Reading the interface of a minibinder against sigma-70

A leucine on one of the target's helices sits amid aromatic and aliphatic side chains from the binder, with acidic residues close by. The target is the bacterial DNA-directed RNA polymerase sigma-70 factor, and the binder is a helical minibinder of 85 residues. Every structure and every effect on binding here is computed rather than measured.

Target sequence: MKQAEFVNTILPFKDRLYRIAKRYLVSTDEANDAVQEVFLKLWKNKKSLKKYRSAEAFAITMTKNYCLDRLKSKQASNLKIVHSNYQNRDNLEAKIEADDGVALVFKIMDSLPEQQKIILQLRDVEQFEFAEIAKMIDSNETAVRVALSRARKKVRDQMVKQYNYGIQ

Starting binder: MTANEILRKIARRNIRSFIRDTLGSGGELDEEIVRRFYRILRRRLLNLVDVDSEDPDKAEEEKKKIFEEVFEKLYEELLEEYLSQ

Predicted starting complex, target first:
């Protein structure tokens, strides 16, 4: 596989990998670094890409694993991403994400068991179809639907608890 | 507060801010910017819509419909509120 062919294969889902990495790492710079490191690893293992049914699913798995390893590193240096990105010309999404209630929803999502967290991210944030999600995590649609139902219930229950007892 | 009440509280302040920031800066609330704002807000808050269905497909369809109704009602209210000042 030539370099140009590889780039064309993975470039269409770069923004999704970035959003997933940002979910784990929070920092814009670290999320960009994670995506770059994943692309380098995919290039080094391009024979493995041919063995997978979906390059995107493989890349998402690598991104998740990279981010988890990065968080385990003792020097995760990062809460220091200041809100510089919301000074962008297109800041609608950043402004909504800065809302305390919206931020609480995502904080609760981050506390979910790993499989539930990734399924919830893929369905409710990235809006993949159930069949696509099942392929990405090497599962089936029934299991994805059950896990999603459980994840959604946990988020609602925790949100209600924190609004009624923890915030107020 | 129930999940739906929390949803309305969060949606209300975000919609009010969006209207104020857009019109207050001399912008227009054209259909494109409103629809974009709607989709972003829905993506962030859909989890808070509480429905009785155990079927994930029916639950999702119902949640989207409920959120759309909540958004439309709040948007009309808050736009009228802003313009009447």
């Amino acid at each position: 596989m030539k370099q140009a062919e590889f780039v064309n294969t993975i470039l269409p889902f770069k923004d999704r990998l970035y959003r997933i990495a940002k979910r784990y790492l929070v920092s814009t710079d670290e999320a960009n670094d994670a995506v770059q490191e994943v692309f380098l690893k995919l290039w080094k293992n391009k024979k493995s890409l041919k063995k997978y049914r979906s390059a995107e699913a493989f890349a998402i798995t690598m991104t998740k694993n990279y981010c988890l390893d990065r968080l385990k590193s003792k020097q995760a240096s990062n809460l220091k991403i200041v809100h510089s990105n919301y000074q962008n010309r297109d800041n609608l999404e950043a402004k909504i994400e800065a809302d305390d209630g919206v931020a609480l929803v995502f904080k609760i999502m981050d506390s979910l068991p790993e499989q539930q967290k990734i399924i919830l991210q893929l369905r409710d944030v990235e809006q993949f179809e159930f069949a696509e999600i099942a392929k990405m995590i090497d599962s089936n649609e029934t299991a994805v639907r059950v896990a999603l139902s459980r994840a959604r219930k946990k988020v609602r229950d925790q949100m209600v608890k924190q609004y009624n007892y923890g915030i107020q | 507060m129930t999940a739906n009440e929390i949803l309305r509280k969060i949606a209300r302040r975000n919609i009010r801010s969006f209207i104020r920031d857009t019109l207050g800066s001399g912008g227009e609330l054209d259909e494109e910017i409103v629809r974009r704002f709607y989709r972003i807000l829905r993506r962030r808050l859909l989890n808070l819509v509480d429905v009785d269905s155990e079927d994930p497909d029916k639950a999702e369809e119902e949640k989207k419909k409920i959120f759309e109704e909540v958004f439309e009602k709040l948007y009309e209210e808050l736009l009228e509120e802003y313009l009447s000042q």

Each mutant is made from, and compared with, the best design so far, called the reference. Edited positions always belong to the binder.

1. Q: In helix 2, the binder's R36 rests against the target's L92. Is R to G at position 36 an upgrade? A: No, a predicted downgrade, and the mutant cannot be placed reliably on the target. Glycine probably removes the packing against that leucine and loosens the helix too.

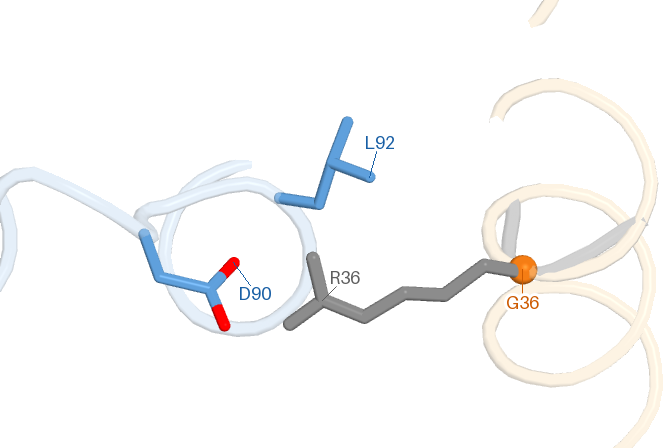
R to G at position 36, overlaid on the reference pose, with the old side chain gray, the new residue orange and the target's D90 and L92 blue. Throughout, dashed lines are the polar contacts of just the one model drawn; some don't hold up in repeat predictions, and the text doesn't count them.

2. Q: In helix 1, the binder's R13 forms a salt bridge with the target's D99. Can the mutant with R to L at position 13 out-bind the reference? A: No, it is predicted to fall short, and its placement is uncertain. Leucine has no charge to offer the aspartate, which may explain the loss.

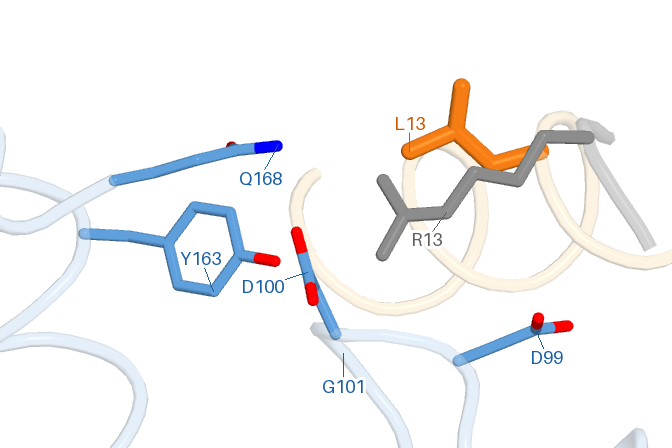
R to L at position 13, near the target's D99, D100, G101 and Y163.

3. Q: Take that same salt bridge to the target's D99. After R to Y at position 13, does binding go down? A: Yes, predicted binding goes down, with no dependable pose. Tyrosine can donate a hydrogen bond but, like leucine, is neutral, so the positive charge seems to be what matters.

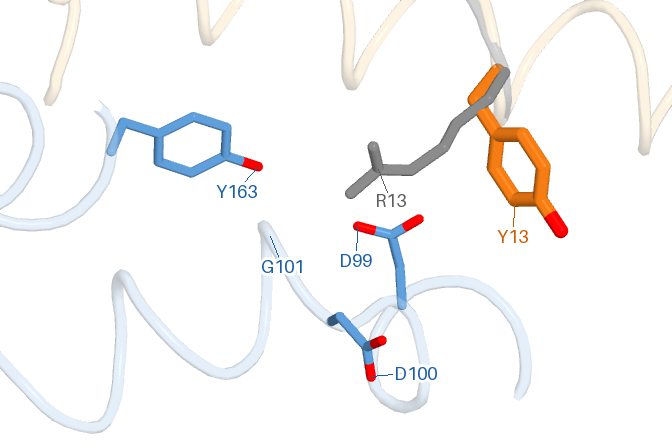
R to Y at position 13, overlaid on the reference pose near the target's D99 and Y163.

4. Q: The backbone of the binder's M1, in the opening loop, hydrogen-bonds to the target's N164, while I40 in helix 2 lies against the target's L92, E93 and I96. With M to H at position 1 and I to K at position 40, how does the mutant bind? A: More weakly than the reference, by prediction, and no clear arrangement emerges. A charge on a greasy patch is a plausible cause, but this pair cannot apportion the blame.

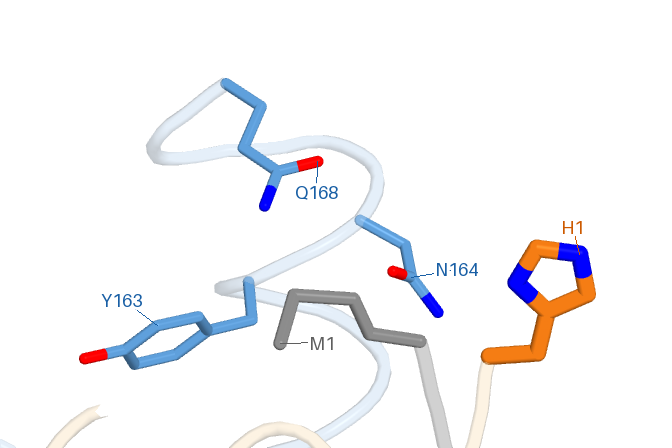
M to H at position 1, overlaid on the reference pose near the target's Y163, N164 and Q168.

5. Q: In helix 2, the binder's R44 forms salt bridges with the target's E93 and E97 and also touches its I96, V102 and F106. Is R to P at position 44 an upgrade? A: Yes, a large predicted upgrade, and this mutant becomes the reference. P44 gives up the salt bridges and sits against the target's V102, V105 and F106, while the binder's N47 gains contact with the target's R152. Proline usually strains a helix, but its compact nonpolar ring apparently suits this hydrophobic patch better than a long, charged chain.

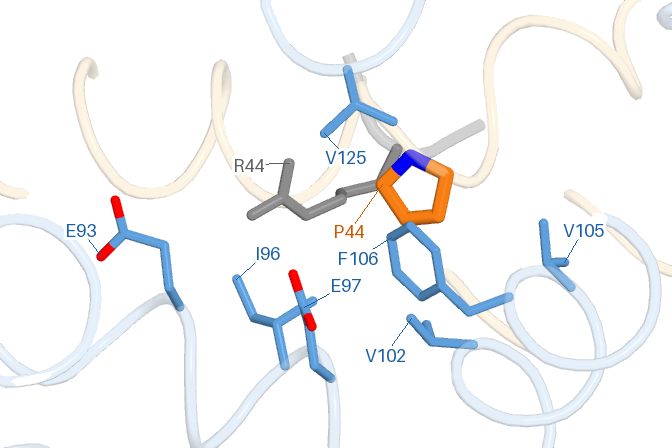
R to P at position 44, near the target's E93, E97, V102, V105 and F106.

6. Q: The binder's F37, in helix 2, covers the target's L92 and I96. Can the mutant with F to W at position 37 out-bind the reference? A: No, it is predicted to fall far short. W37 reaches the same residues, but the binder shifts, and its D30, I33 and R36 lose their hold on the target's R89. The larger ring probably fits only by displacing its surroundings.

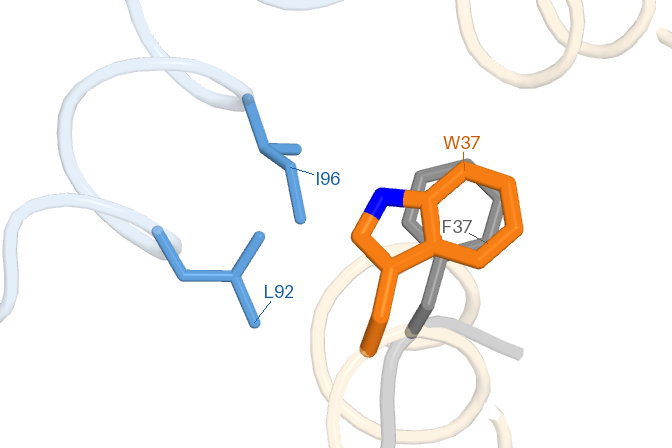
F to W at position 37, beside the target's L92 and I96.

7. Q: In helix 1, the binder's I6 nestles against the target's M159, V160 and Y163. After I to L at position 6, does binding go down? A: No, predicted binding stays about level, and the reference keeps I6. L6 retains the target's M159 and Y163 but loses V160, while other contacts come and go elsewhere. This patch seems to accept either aliphatic shape.

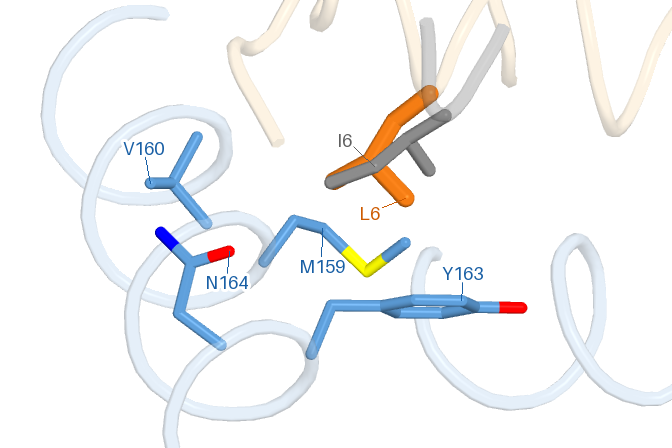
I to L at position 6, beside the target's M159, V160, Y163 and N164.

8. Q: The binder's L41, in helix 2, touches the target's I96. Its E60, in helix 3, pairs with the target's R123 and R152, close to the like-charged D124. With L to K at position 41 and E to D at position 60, how does the mutant bind? A: It is expected to bind more weakly than the reference. The pose shifts, and D60 keeps both salt bridges while K41 finds no lasting partner. That points toward lost hydrophobic packing, although neither edit is tested alone.

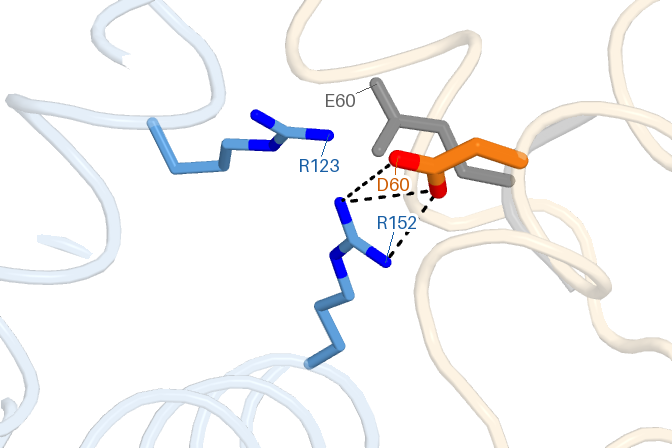
E to D at position 60, with the target's R123 and R152.

9. Q: Return to the binder's I40, lying across the target's L92, E93 and I96. Is I to K at position 40, on its own, an upgrade? A: No, a large predicted downgrade. K40 makes no stable contact, contacts with the target's R89 disappear, and the binder's R43 comes near the like-charged R19 of the target. Lysine might have paired with the glutamate, yet covering the nonpolar residues around it appears to count for more.

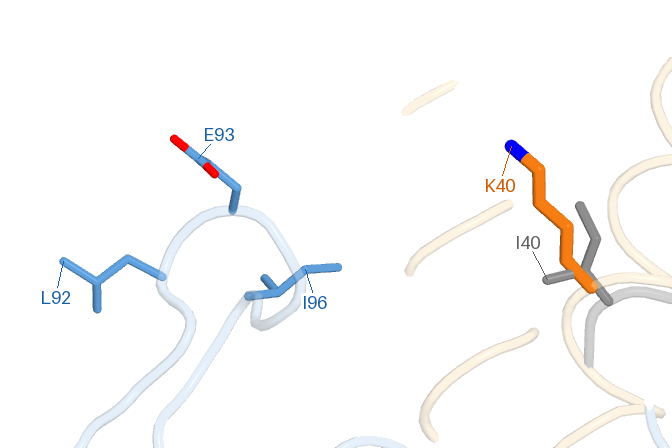
I to K at position 40, with the target's L92, E93 and I96.

10. Q: In helix 2, the binder's N47 hydrogen-bonds to the target's D124 and leans on its R152. Can the mutant with N to H at position 47 out-bind the reference? A: No, the prediction is roughly a tie, so the edit is not kept. H47 touches the target's M109, L120, D124 and V155. The added packing may offset the lost hydrogen bond.

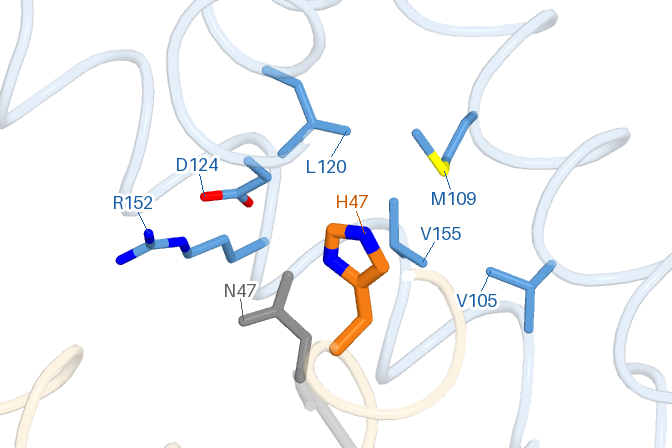
N to H at position 47, among the target's M109, L120, D124, R152 and V155.

11. Q: In the reference, the binder's R13 pairs with the target's D99 and hydrogen-bonds to its Y163, while the binder's L41 meets the target's I96. After R to Y at position 13 and L to E at position 41, does binding go down? A: Yes, computed binding goes down. The binder adopts a different pose, in which Y13 has no consistent partner and E41 only grazes the target's L68. Losing a salt bridge and charging a nonpolar contact could both contribute.

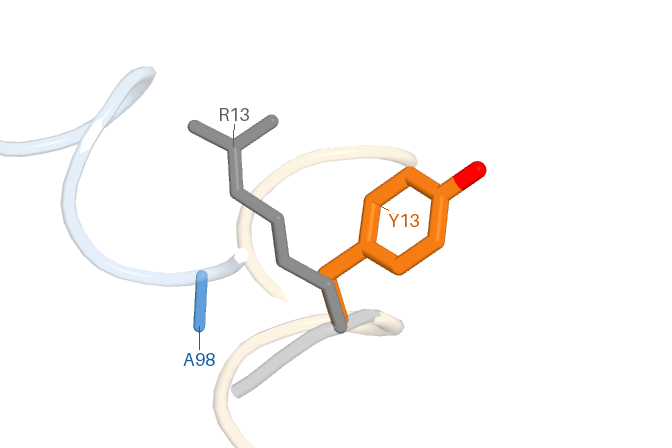
R to Y at position 13, with the old binder overlaid on the new pose near the target's A98.

12. Q: The binder's R36 now hydrogen-bonds to the backbone of the target's R89, besides resting on its L92. With R to L at position 36, how does the mutant bind? A: Far more weakly than the reference, by prediction, and without a trustworthy pose. Leucine favors helices and offers a greasy surface, so the loss suggests that arginine's reach or polar tip matters too.

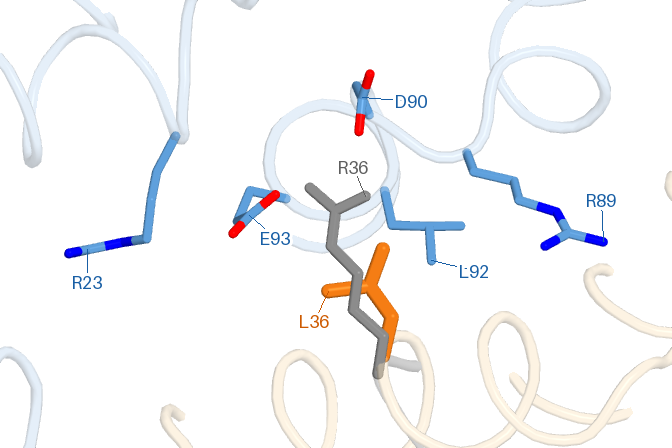
R to L at position 36, overlaid on the reference pose near the target's R89, D90, L92 and E93.

13. Q: Stay with that arginine and its contacts to the target's R89 and L92. Is R to E at position 36 an upgrade? A: No, a steep predicted downgrade, again with no reliable placement. Glutamate cannot donate the hydrogen bond and may be repelled by the target's nearby D90 and E93.

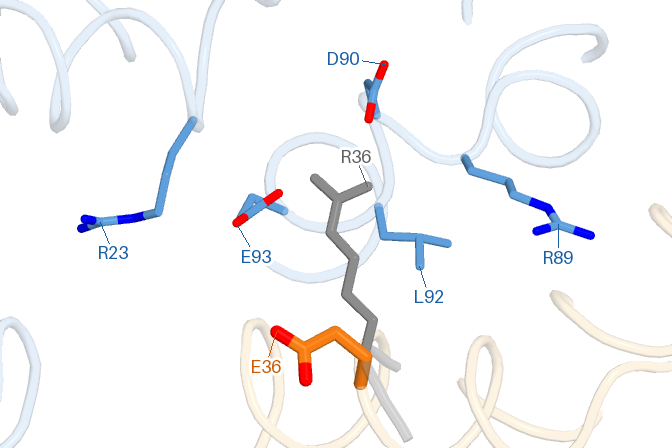
R to E at position 36, overlaid on the reference pose near the target's R89, D90, L92 and E93.

14. Q: The binder's N47 still contacts the target's D124 and R152. Can the mutant with N to D at position 47 out-bind the reference? A: No, it is predicted to fall far short, and its pose is unresolved. The shape hardly changes, so the likely trouble is a negative charge facing the target's aspartate.

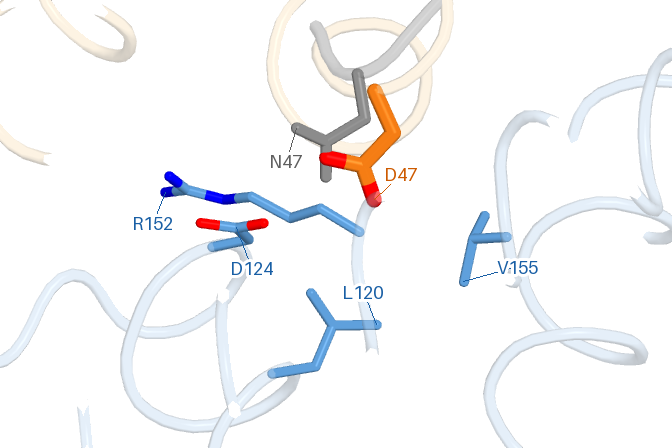
N to D at position 47, overlaid on the reference pose near the target's L120, D124, R152 and V155.

15. Q: At the end of helix 2, the binder's L48 presses against the target's R156 and M159. After L to D at position 48, does binding go down? A: Yes, predicted binding drops sharply, and no convincing pose remains. Despite the nearby arginine, the surroundings are largely nonpolar, and stripping water from a carboxylate there is probably costly.

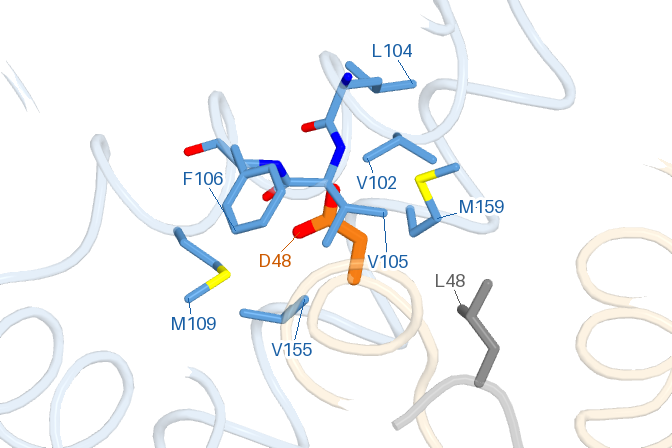
L to D at position 48, overlaid on the reference pose near the target's V105, M109, V155 and M159.

16. Q: The binder's R36 touches the target's R89 and L92, and the binder's I40 touches the target's L92, E93 and I96. With R to E at position 36 and I to L at position 40, how does the mutant bind? A: It is modelled as binding far more weakly than the reference. L40 keeps isoleucine's partners, but E36 only brushes the target's L92, and the binder's F37 loses that leucine. E36 alone is already very damaging, so this says little about L40, except that it brings no rescue.

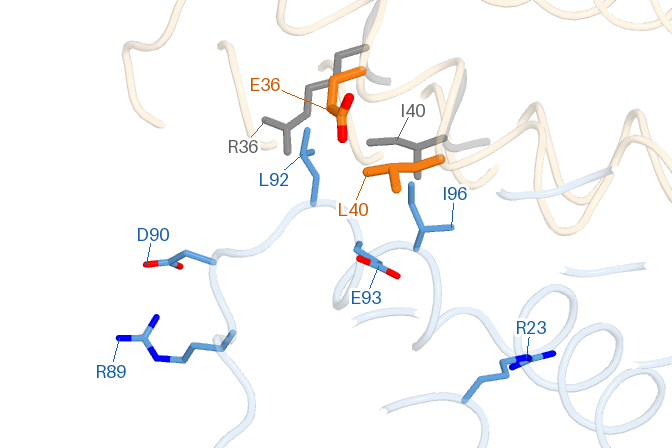
R to E at position 36 and I to L at position 40, with the target's R89, L92, E93 and I96.

17. Q: The binder's D30, in a loop, forms a salt bridge with the target's R89, while K63 in helix 3 sits near the target's like-charged R156. Is D to E at position 30, together with K to Q at position 63, an upgrade? A: Yes, a predicted upgrade, and both edits enter the reference. E30 has no persistent target contact, whereas Q63 hydrogen-bonds to the target's R152. Trading repulsion for a hydrogen bond is a reasonable explanation, but neither edit is isolated.

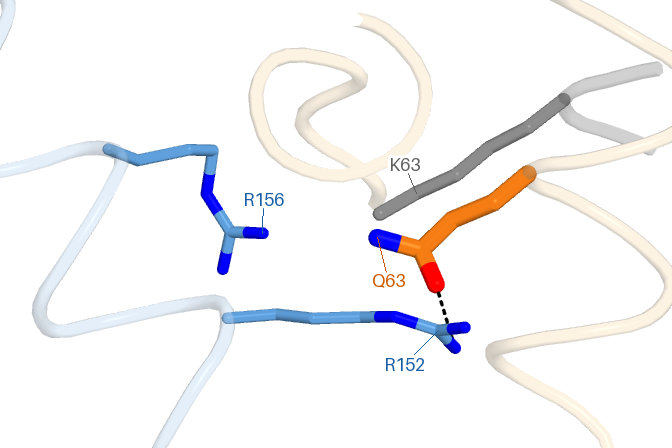
K to Q at position 63, with the target's R152 and R156.

18. Q: In this reference, the binder's N47 touches the target's V155 and makes a backbone hydrogen bond to the target's R156. Can the mutant with N to A at position 47 out-bind the reference? A: Yes, it is predicted to, and it becomes the reference. A47 keeps both contacts and adds packing against the target's R152. A small, helix-favoring side chain may fit this partly nonpolar pocket without the cost of burying polar atoms, a cost that histidine perhaps repays through packing and aspartate worsens.

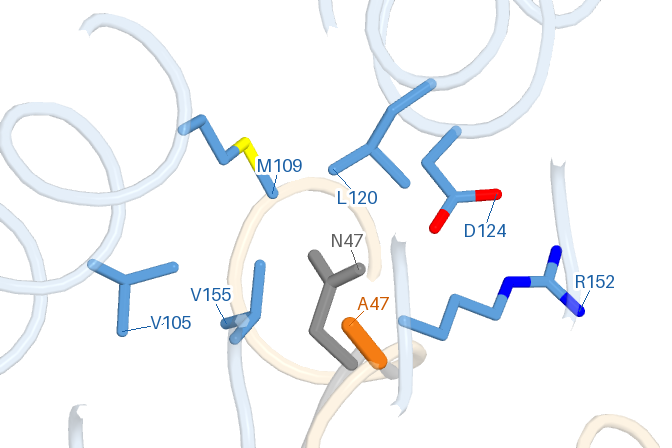
N to A at position 47, among the target's M109, L120, D124, R152 and V155.

The best design overall carries D to E at position 30, R to P at position 44, N to A at position 47 and K to Q at position 63. It is predicted to bind far better than the start, and its interface is modelled with confidence.

Final binder: MTANEILRKIARRNIRSFIRDTLGSGGELEEEIVRRFYRILRRPLLALVDVDSEDPDKAEEEQKKIFEEVFEKLYEELLEEYLSQ

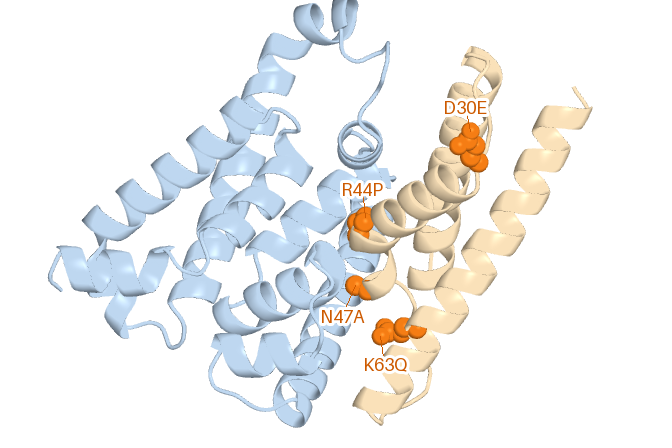
The final complex, with the target pale blue, the binder pale orange and the side chains that differ from the start as orange spheres.

So what does this target want from a binder? The predictions favor a nonpolar face on helix 2: F37, I40 and L41 over the patch formed by the target's L92 and I96, a compact P44 against its V102, V105 and F106, and L48 against its M159. At binder position 47 they prefer alanine and tolerate asparagine or histidine, while position 6 accepts isoleucine or leucine.

Around that core, they favor arginine at position 13, facing the target's D99, and at position 36, beside its L92. Helix 3 meets the target's arginines with the acidic D57 and E60 and a neutral Q63, the last supported only in company with E30. The predictions argue against replacing the arginines at 13 and 36, enlarging F37 to tryptophan, or placing lysine at 40, aspartate at 47 or 48, and probably either charge at 41.